Minibinder mutations against a Maribacter MerR regulator

The target was a MerR HTH family regulatory protein from Maribacter.

Target sequence: MNSENYIQIEVYCQQTQTPIEFIKDLLEFDMIEVQQIENKIYVEPHYIVEIERIYRLRKDLGINMEGIDTLNHMIKKVNRLEQELKLLRDRLTIYEH

Starting binder sequence: SKQEAWLNFLEDLAVLLRKFYKQLYDSGAPDNPDVIEAALKDFRKGFEKAFEKFQKQAGIKISDESAEDLYELIKDAMLN

Predicted complex (target, then binder):
Amino acid sequence: MNSENYIQIEVYCQQTQTPIEFIKDLLEFDMIEVQQIENKIYVEPHYIVEIERIYRLRKDLGINMEGIDTLNHMIKKVNRLEQELKLLRDRLTIYEH
Amino acid sequence: SKQEAWLNFLEDLAVLLRKFYKQLYDSGAPDNPDVIEAALKDFRKGFEKAFEKFQKQAGIKISDESAEDLYELIKDAMLN
């Protein structure tokens, strides 16, 4: 497998002074996807942007991982509920004619 | 309190999210870039108002960069 663009998490954390515990939190909450190759953990470069964004938010807003996770779940639930409401309204319109 | 302000922000955000997704689904074309762009424009305007209210209630001043980070995190979740 060609991993030229992949970034090794351990090296990234060491070079940027990012706590490894923060990365473990991101993994626990499914905020990033990693690939494990020969006992090393890699991410695609676009995840670095998300890692840094979330890290800044925790520092500046004081929002912990549980808060970010709850926010994401709320967004997904509202999307699903509005889609279901649209479907139900369309079904009612058909039958109420 | 900061927790109360955050909960109030989440309530405001839920209203904005409902409006956003309702606009997409009512259009019949929720994947249409023009529909999404129009809905995002309205959402962004509401987000700015809700976040300003949050800052006042929490008694904090958040940098424009961090406010944009929060908006982008929310937008990514909205569109994925």
């Amino acid at each position: 497998m060609n991993s030229e663009n992949y970034i090794q998490i351990e090296v990234y954390c060491q070079q940027t002074q990012t706590p490894i515990e923060f990365i473990k939190d991101l993994l626990e909450f499914d905020m990033i996807e990693v690939q494990q190759i020969e006992n090393k953990i890699y991410v695609e470069p676009h995840y670095i942007v998300e890692i840094e964004r979330i890290y800044r938010l925790r520092k500046d807003l004081g929002i912990n991982m549980e808060g970010i996770d709850t926010l994401n779940h709320m967004i997904k639930k509202v999307n699903r509920l509005e889609q279901e409401l649209k479907l139900l309204r369309d079904r009612l319109t058909i039958y109420e004619h | 309190s900061k927790q109360e302000a955050w909960l109030n922000f989440l309530e405001d955000l839920a209203v904005l999210l409902r409006k956003f997704y309702k606009q997409l689904y009512d259009s019949g074309a929720p994947d249409n870039p023009d529909v999404i762009e129009a809905a995002l424009k309205d959402f962004r305007k509401g987000f700015e108002k809700a976040f300003e209210k949050f800052q006042k209630q929490a008694g904090i001043k958040i940098s424009d960069e961090s406010a944009e980070d929060l908006y982008e995190l929310i937008k990514d979740a909205m569109l994925n």

All structures and binding effects here were predicted by computer rather than measured in a lab.

The first mutant combined Leu10→Ile in helix 1, where leucine grazed target Leu71 and Met74, with Ile62→Leu at a loop position resting on target Leu61. The pair was predicted to make the binder far less potent than the starting design, which served as the reference until a mutant beat it. No reliable pose emerged to explain why.

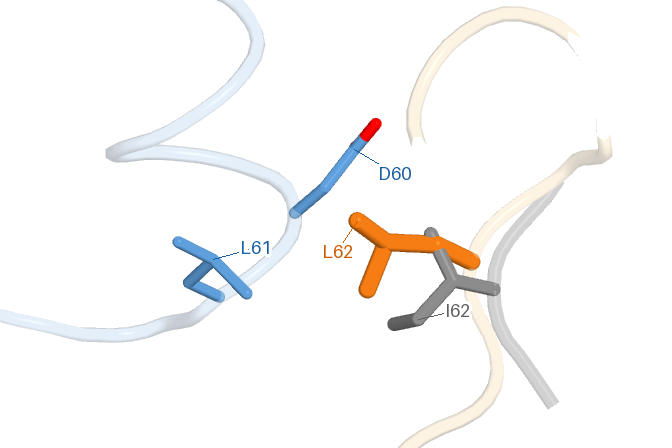
Ile62→Leu near target Asp60 and Leu61, with the old side chain gray, the new one orange and target residues blue. The close-ups each come from a single predicted structure, whose polar contacts are dashed; the description keeps to bonds found in a majority of the models.

Leu17→Ala shortened a helix 1 side chain lying against target Ile75 and Val78. In predicted binding, it underperformed the reference. Alanine reached only Val78, and binder Leu13 lost target Met74, suggesting that this hydrophobic patch needed leucine's reach.

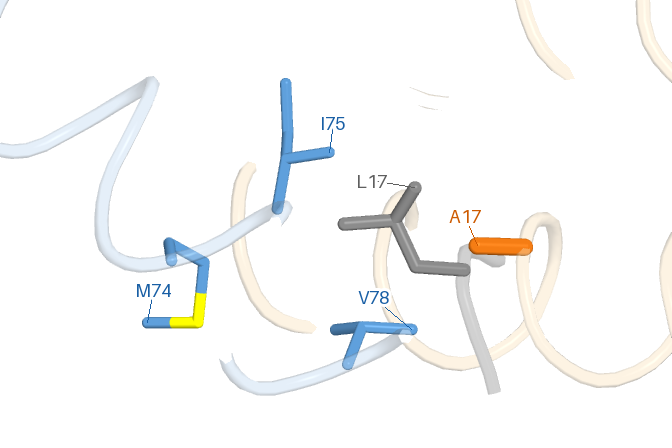
Leu17→Ala beside target Met74, Ile75 and Val78.

Asp76→Tyr replaced a helix 3 acid that paired with target Arg53 but sat near target Glu50. Taken alone, it was expected to bind about as tightly as the reference and was not kept. Tyrosine found no stable partner, so the lost attraction and relieved repulsion perhaps cancelled.

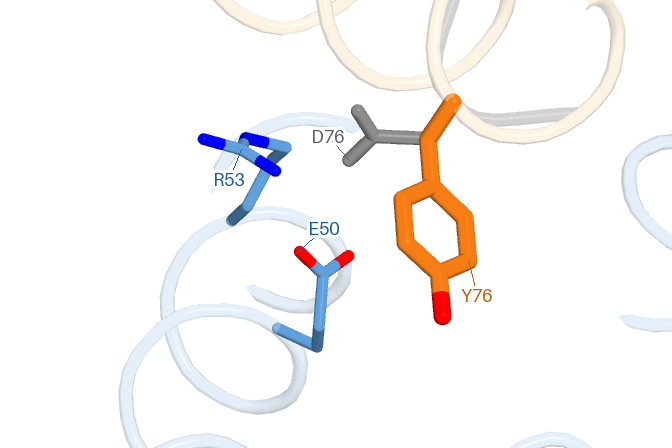
Asp76→Tyr near target Glu50 and Arg53.

Next came Phe54→Tyr in helix 2, with Glu65→Arg and Ala77→Gln in helix 3. On the target, the phenylalanine had touched Leu61, the glutamate Arg56, and the alanine Ile75 and Lys76. In the model, this looked like an improvement and became the reference. Gln77 lay against target Asn72 and Ile75, whereas Tyr54 only grazed target Leu61 and Arg65 traded a salt bridge for packing beside a like charge. Glutamine's reach may have helped, but no mutation was isolated.

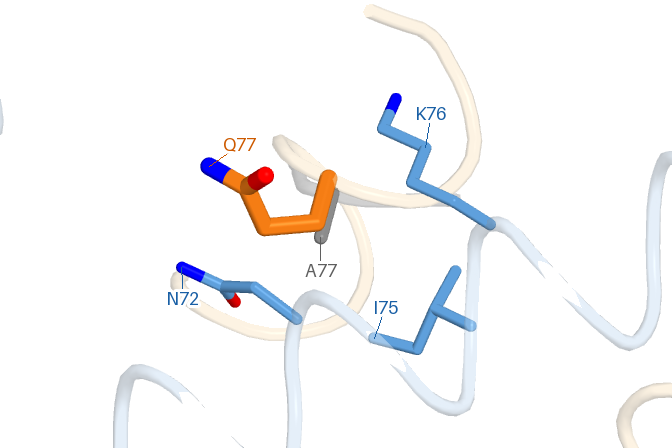
Ala77→Gln beside target Asn72, Ile75 and Lys76.

Trp6→Leu changed a helix 1 contact with target Ile63, while Ser66→Arg replaced a helix 3 hydrogen bond partner of target Asp60. With both swapped in, the binder ended up far weaker in the prediction, with no trustworthy pose. Losing the large ring or crowding the serine's site could have been responsible.

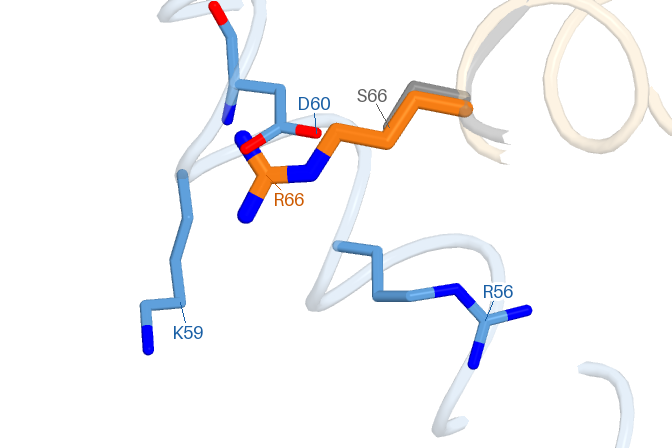
Ser66→Arg laid onto the earlier design's pose, near target Arg56, Lys59 and Asp60.

Leu13→Phe and Tyr21→Asn altered helix 1, where the leucine met target Met74 and the tyrosine covered target Ile75, Val78, Asn79 and Glu82. Together they rendered the binder far less potent by prediction. It could not be placed confidently, possibly because asparagine lacked the ring's broad surface.

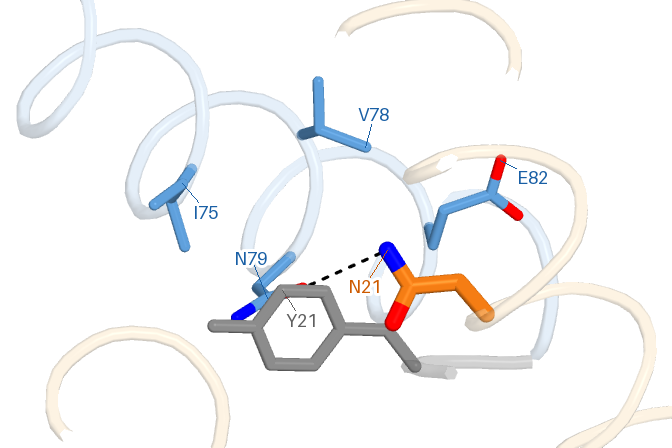
Tyr21→Asn with target Ile75, Val78, Asn79 and Glu82.

Tyr25→Asn removed a helix 1 ring that hydrogen bonded to target Asn79 and lay along Glu82, Gln83 and Lys86. It came with Glu72→Asp in helix 3, at the fringe of target Arg53. Computed binding fell short of the reference. Asn25 kept only target Lys86 while Asp72 stayed marginal, making the missing ring the likelier cause.

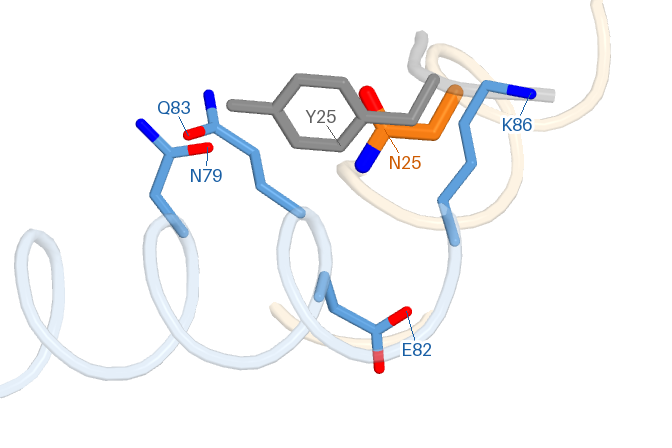
Tyr25→Asn with target Asn79, Glu82, Gln83 and Lys86.

Leu13→Phe, facing target Met74, was then paired with Gln77→Ala, facing target Asn72 and Ile75. This mutant was expected to bind much less tightly than the reference. Ala77 lost target Asn72, yet Phe13 added target Leu71 and Ile75. The contacts did not explain so large a drop.

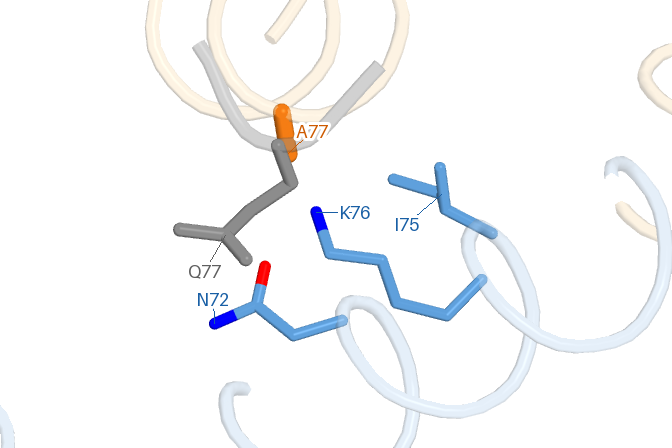
Gln77→Ala beside target Asn72, Ile75 and Lys76.

Ile62→Val trimmed the loop residue resting on target Leu61. In the model, it looked like a step forward and became the reference. Valine touched target Asp60 instead, while binder Trp6 gained packing against target Gly67 and Leu71 and a hydrogen bond to that glycine's backbone. The smaller side chain may have let the binder settle differently.

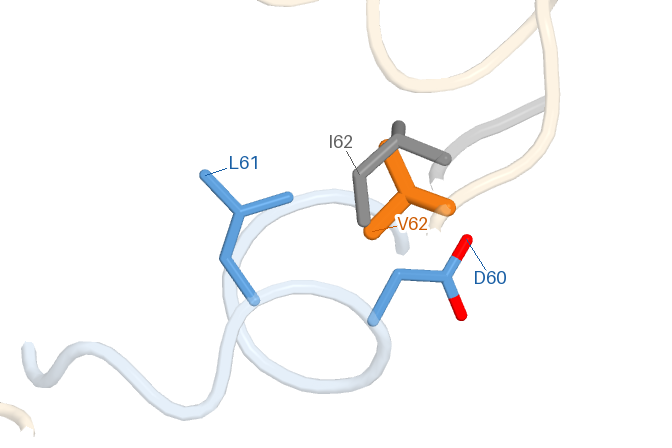
Ile62→Val near target Asp60 and Leu61.

Leu13→Lys and Lys22→Tyr in helix 1 came with Leu73→Arg in helix 3. The leucines had touched target Met74 and Leu57 respectively, and the lysine sat near target Arg89. The binder came out far weaker in the prediction and lacked a dependable pose. Burying charges against hydrophobic surface was a plausible cause.

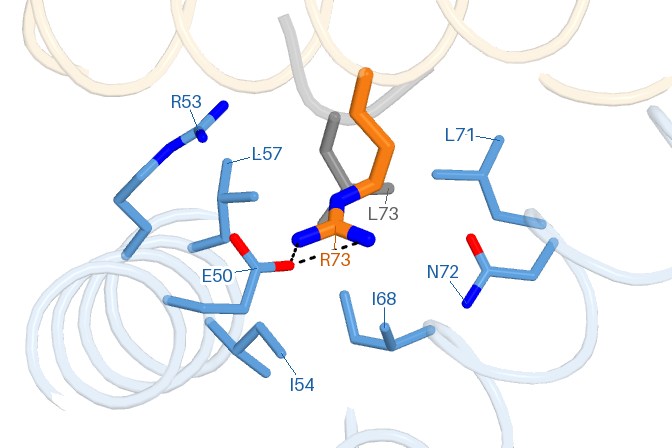
Leu73→Arg with target residues including Arg53, Ile54 and Leu57.

Leu17→Tyr and Tyr21→Gln changed two residues meeting around target Val78, while Asp69→Phe removed a helix 3 salt bridge to target Arg56. Predicted binding trailed the reference badly. With no credible pose, crowding, lost ring packing and the missing charge all remained possible reasons.

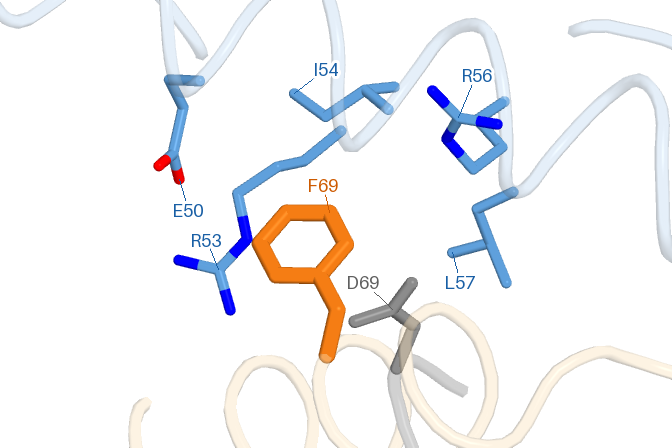
Asp69→Phe with target residues including Arg53, Arg56 and Leu57.

Tyr21→Trp enlarged the ring over target Val78, Asn79 and Glu82, and Ser66→Ala removed the hydroxyl bonded to target Asp60. The pair was expected to bind less tightly than the reference. Trp21 lost target Val78 and took over binder Tyr25's hydrogen bond to target Asn79, while Ala66 kept only packing. Either disturbance could have mattered.

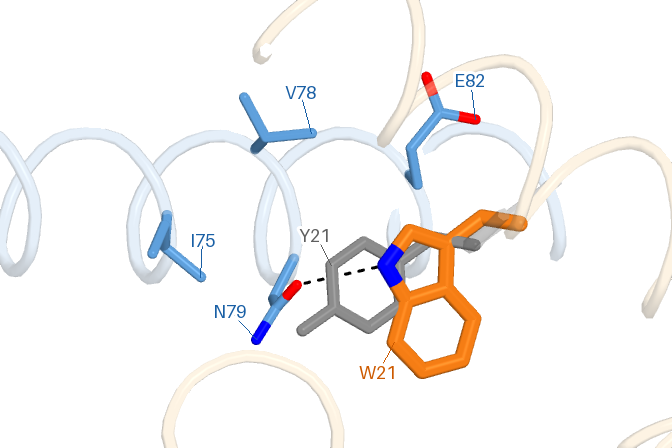
Tyr21→Trp with target Ile75, Val78, Asn79 and Glu82.

Trp6→Phe, Tyr25→Glu and Leu73→Phe changed residues facing target Gly67, Asn79 and Leu57 respectively. Honestly, the prediction looked like a big step backward. Phe6 and Glu25 lost their predecessors' hydrogen bonds and some packing. A salt bridge from Glu25 to target Arg89 and new Phe73 contacts with target Arg53, Ile68 and Leu71 apparently could not compensate.

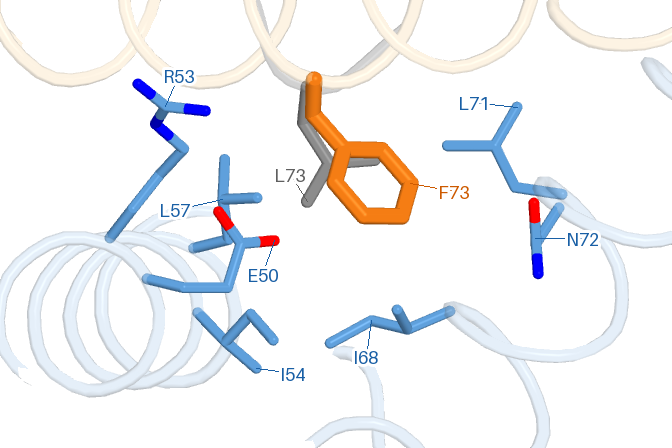
Leu73→Phe with target residues including Arg53, Leu57, Ile68 and Leu71.

Ile60→Leu reshaped a loop contact with target Leu61, and Asn80→Ser changed the binder's terminal residue, which had no steady partner. With both in place, predicted binding ended up stronger, and this became the reference. Leu60 kept its contact, Ser80 hydrogen bonded to target Lys76, and binder Asp69 gained a salt bridge to target Arg53. Those polar links may explain the gain, though neither mutation was tested alone.

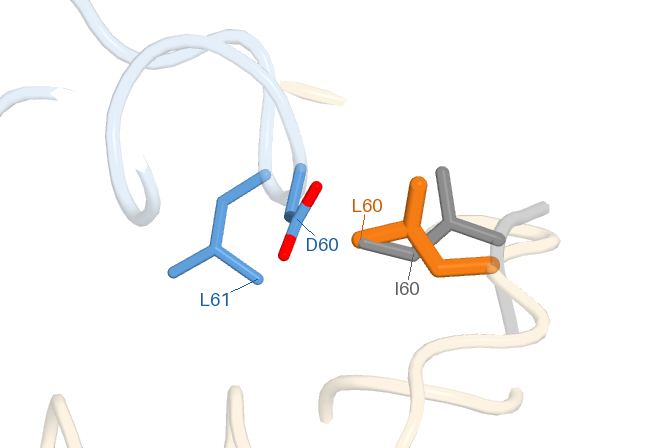
Ile60→Leu near target Asp60 and Leu61.

Leu10→Met lengthened a side chain by now nestled against target Leu71 and Met74. It left predicted potency about equal to the reference and was not kept. Methionine added target Thr70, but binder Leu13 lost target Met74, perhaps an even trade.

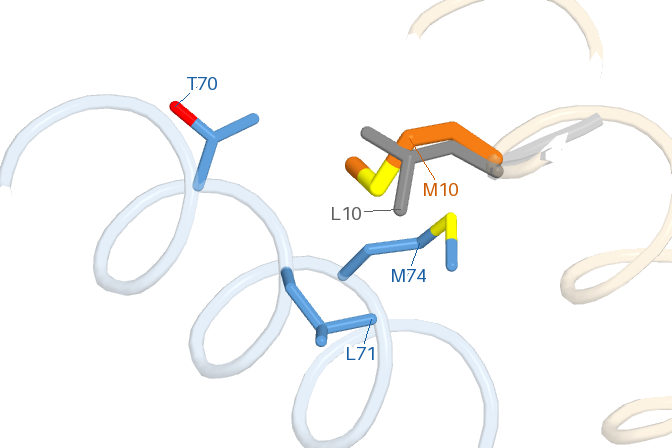
Leu10→Met beside target Thr70, Leu71 and Met74.

Tyr25→Glu and Ser66→Ala replaced the residues hydrogen bonded to target Asn79 and Asp60. Modelled binding greatly underperformed the reference. Glu25 touched only target Lys86, and Ala66 merely rested on target Asp60. Binder Tyr21 picked up the bond to target Asn79, apparently too little to offset the losses.

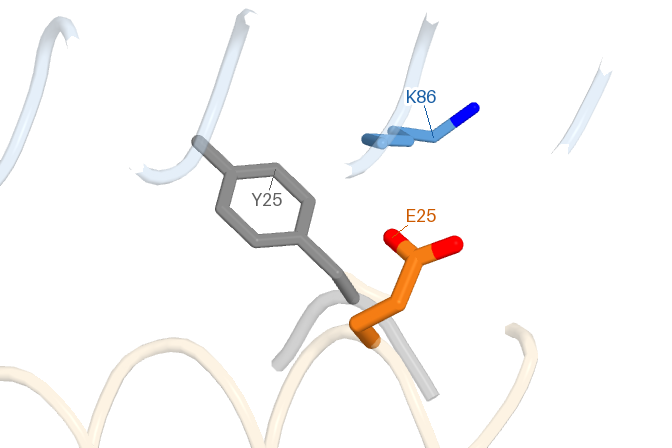
Tyr25→Glu near target Lys86, with the old binder laid onto the new pose.

In helix 1, Tyr21→Gln removed the ring over target Val78, and Asp26→Glu lengthened an acid paired with target Arg89. The mutant was expected to bind far less tightly than the reference. Gln21 hydrogen bonded to target Asn79 in place of binder Tyr25 but lost target Val78, and Glu26 had no lasting contact. Both lost packing and lost charge pairing may have contributed.

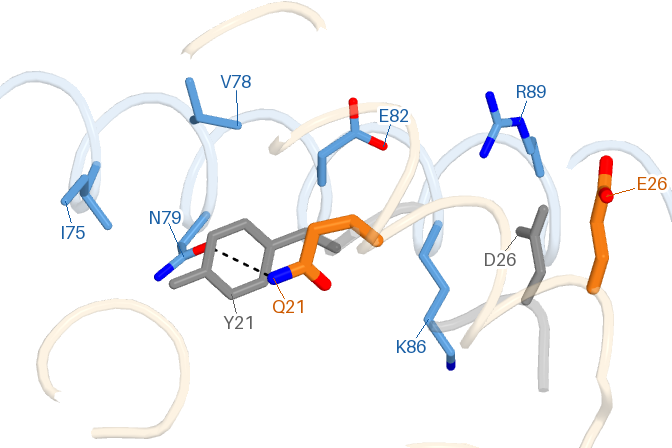
Tyr21→Gln and Asp26→Glu with target residues including Val78, Asn79, Glu82 and Arg89.

Tyr25→Ser shrank the residue spanning target Asn79 to Lys86, while Leu73→Trp enlarged one against target Ile54 and Leu57. In the model, this looked like a major setback. Ser25 scarcely reached the target, Trp73 shifted to target Glu50, Leu71 and Asn72, and binder Asp69 lost its salt bridge to target Arg53. One side chain was probably too small and the other too bulky.

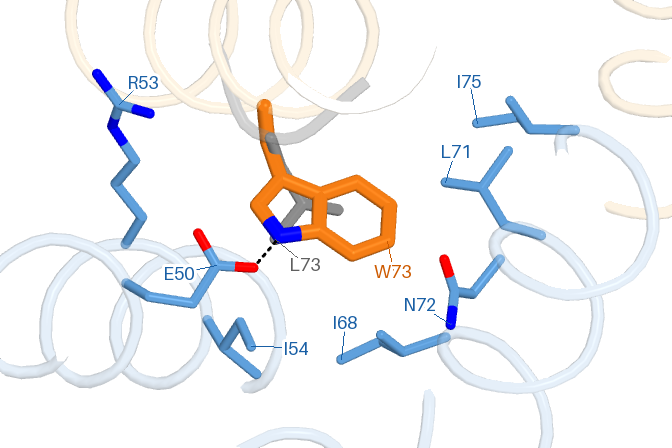
Leu73→Trp with target residues including Glu50, Ile54, Leu71 and Asn72.

Leu60→Ala shortened the loop contact with target Leu61, and Glu72→Tyr replaced an acid lying against target Arg53. The binder ended up weaker than the reference in the prediction. Tyr72 kept its contact, but Ala60 lost its own, and binder Trp6 and Leu10 came off target Leu71. The loop leucine may have helped seat the whole binder.

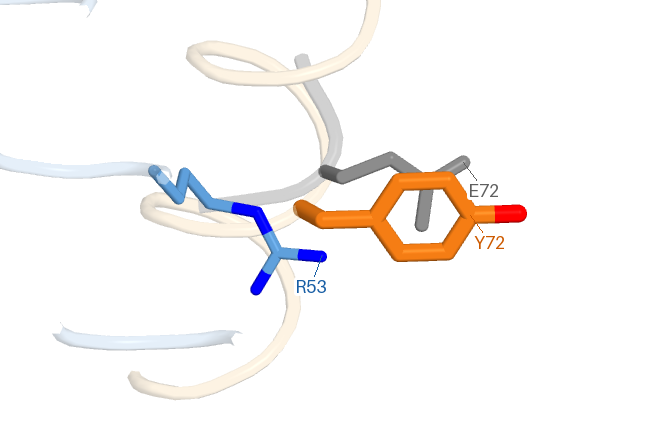
Glu72→Tyr beside target Arg53.

The best design overall carried Phe54→Tyr, Ile60→Leu, Ile62→Val, Glu65→Arg, Ala77→Gln and Asn80→Ser. It was predicted to bind far better than the start, with a confidently modelled interface.

Final binder sequence: SKQEAWLNFLEDLAVLLRKFYKQLYDSGAPDNPDVIEAALKDFRKGFEKAFEKYQKQAGLKVSDRSAEDLYELIKDQMLS

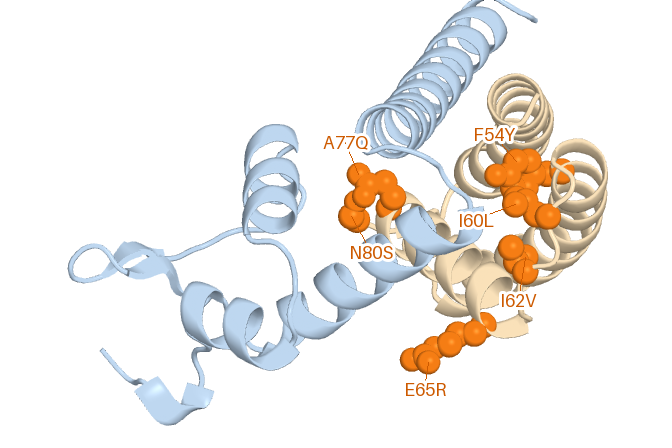
The final complex, with the target pale blue, the binder pale orange and side chains that differ from the start as orange spheres.

Overall, the predictions favored a hydrophobic helix 1 face along the target's Gly67 to Val78 stretch, with tryptophan at binder position 6, leucine or methionine at 10, and leucines at 13 and 17. Tyrosines at 21 and 25 extended that face across target Val78 to Lys86. Every mutant replacing either ring fared worse, though always alongside other mutations. Binder Phe51, Tyr54 and Leu60 gathered around target Leu61, with the smaller valine preferred at 62 and leucine at 73 against target Ile54 and Leu57.

Around that core, the favored design supplied polar partners: Ser66 for target Asp60, Asp69 for target Arg53 and Arg56, Arg18 for target Glu82, Asp26 for target Arg89, and Gln77 and Ser80 near target Lys76. The predictions argued against putting charges on the hydrophobic face, shrinking its anchors, or adding aromatic bulk at binder positions 13 and 73, where extra contacts did not come with better computed binding.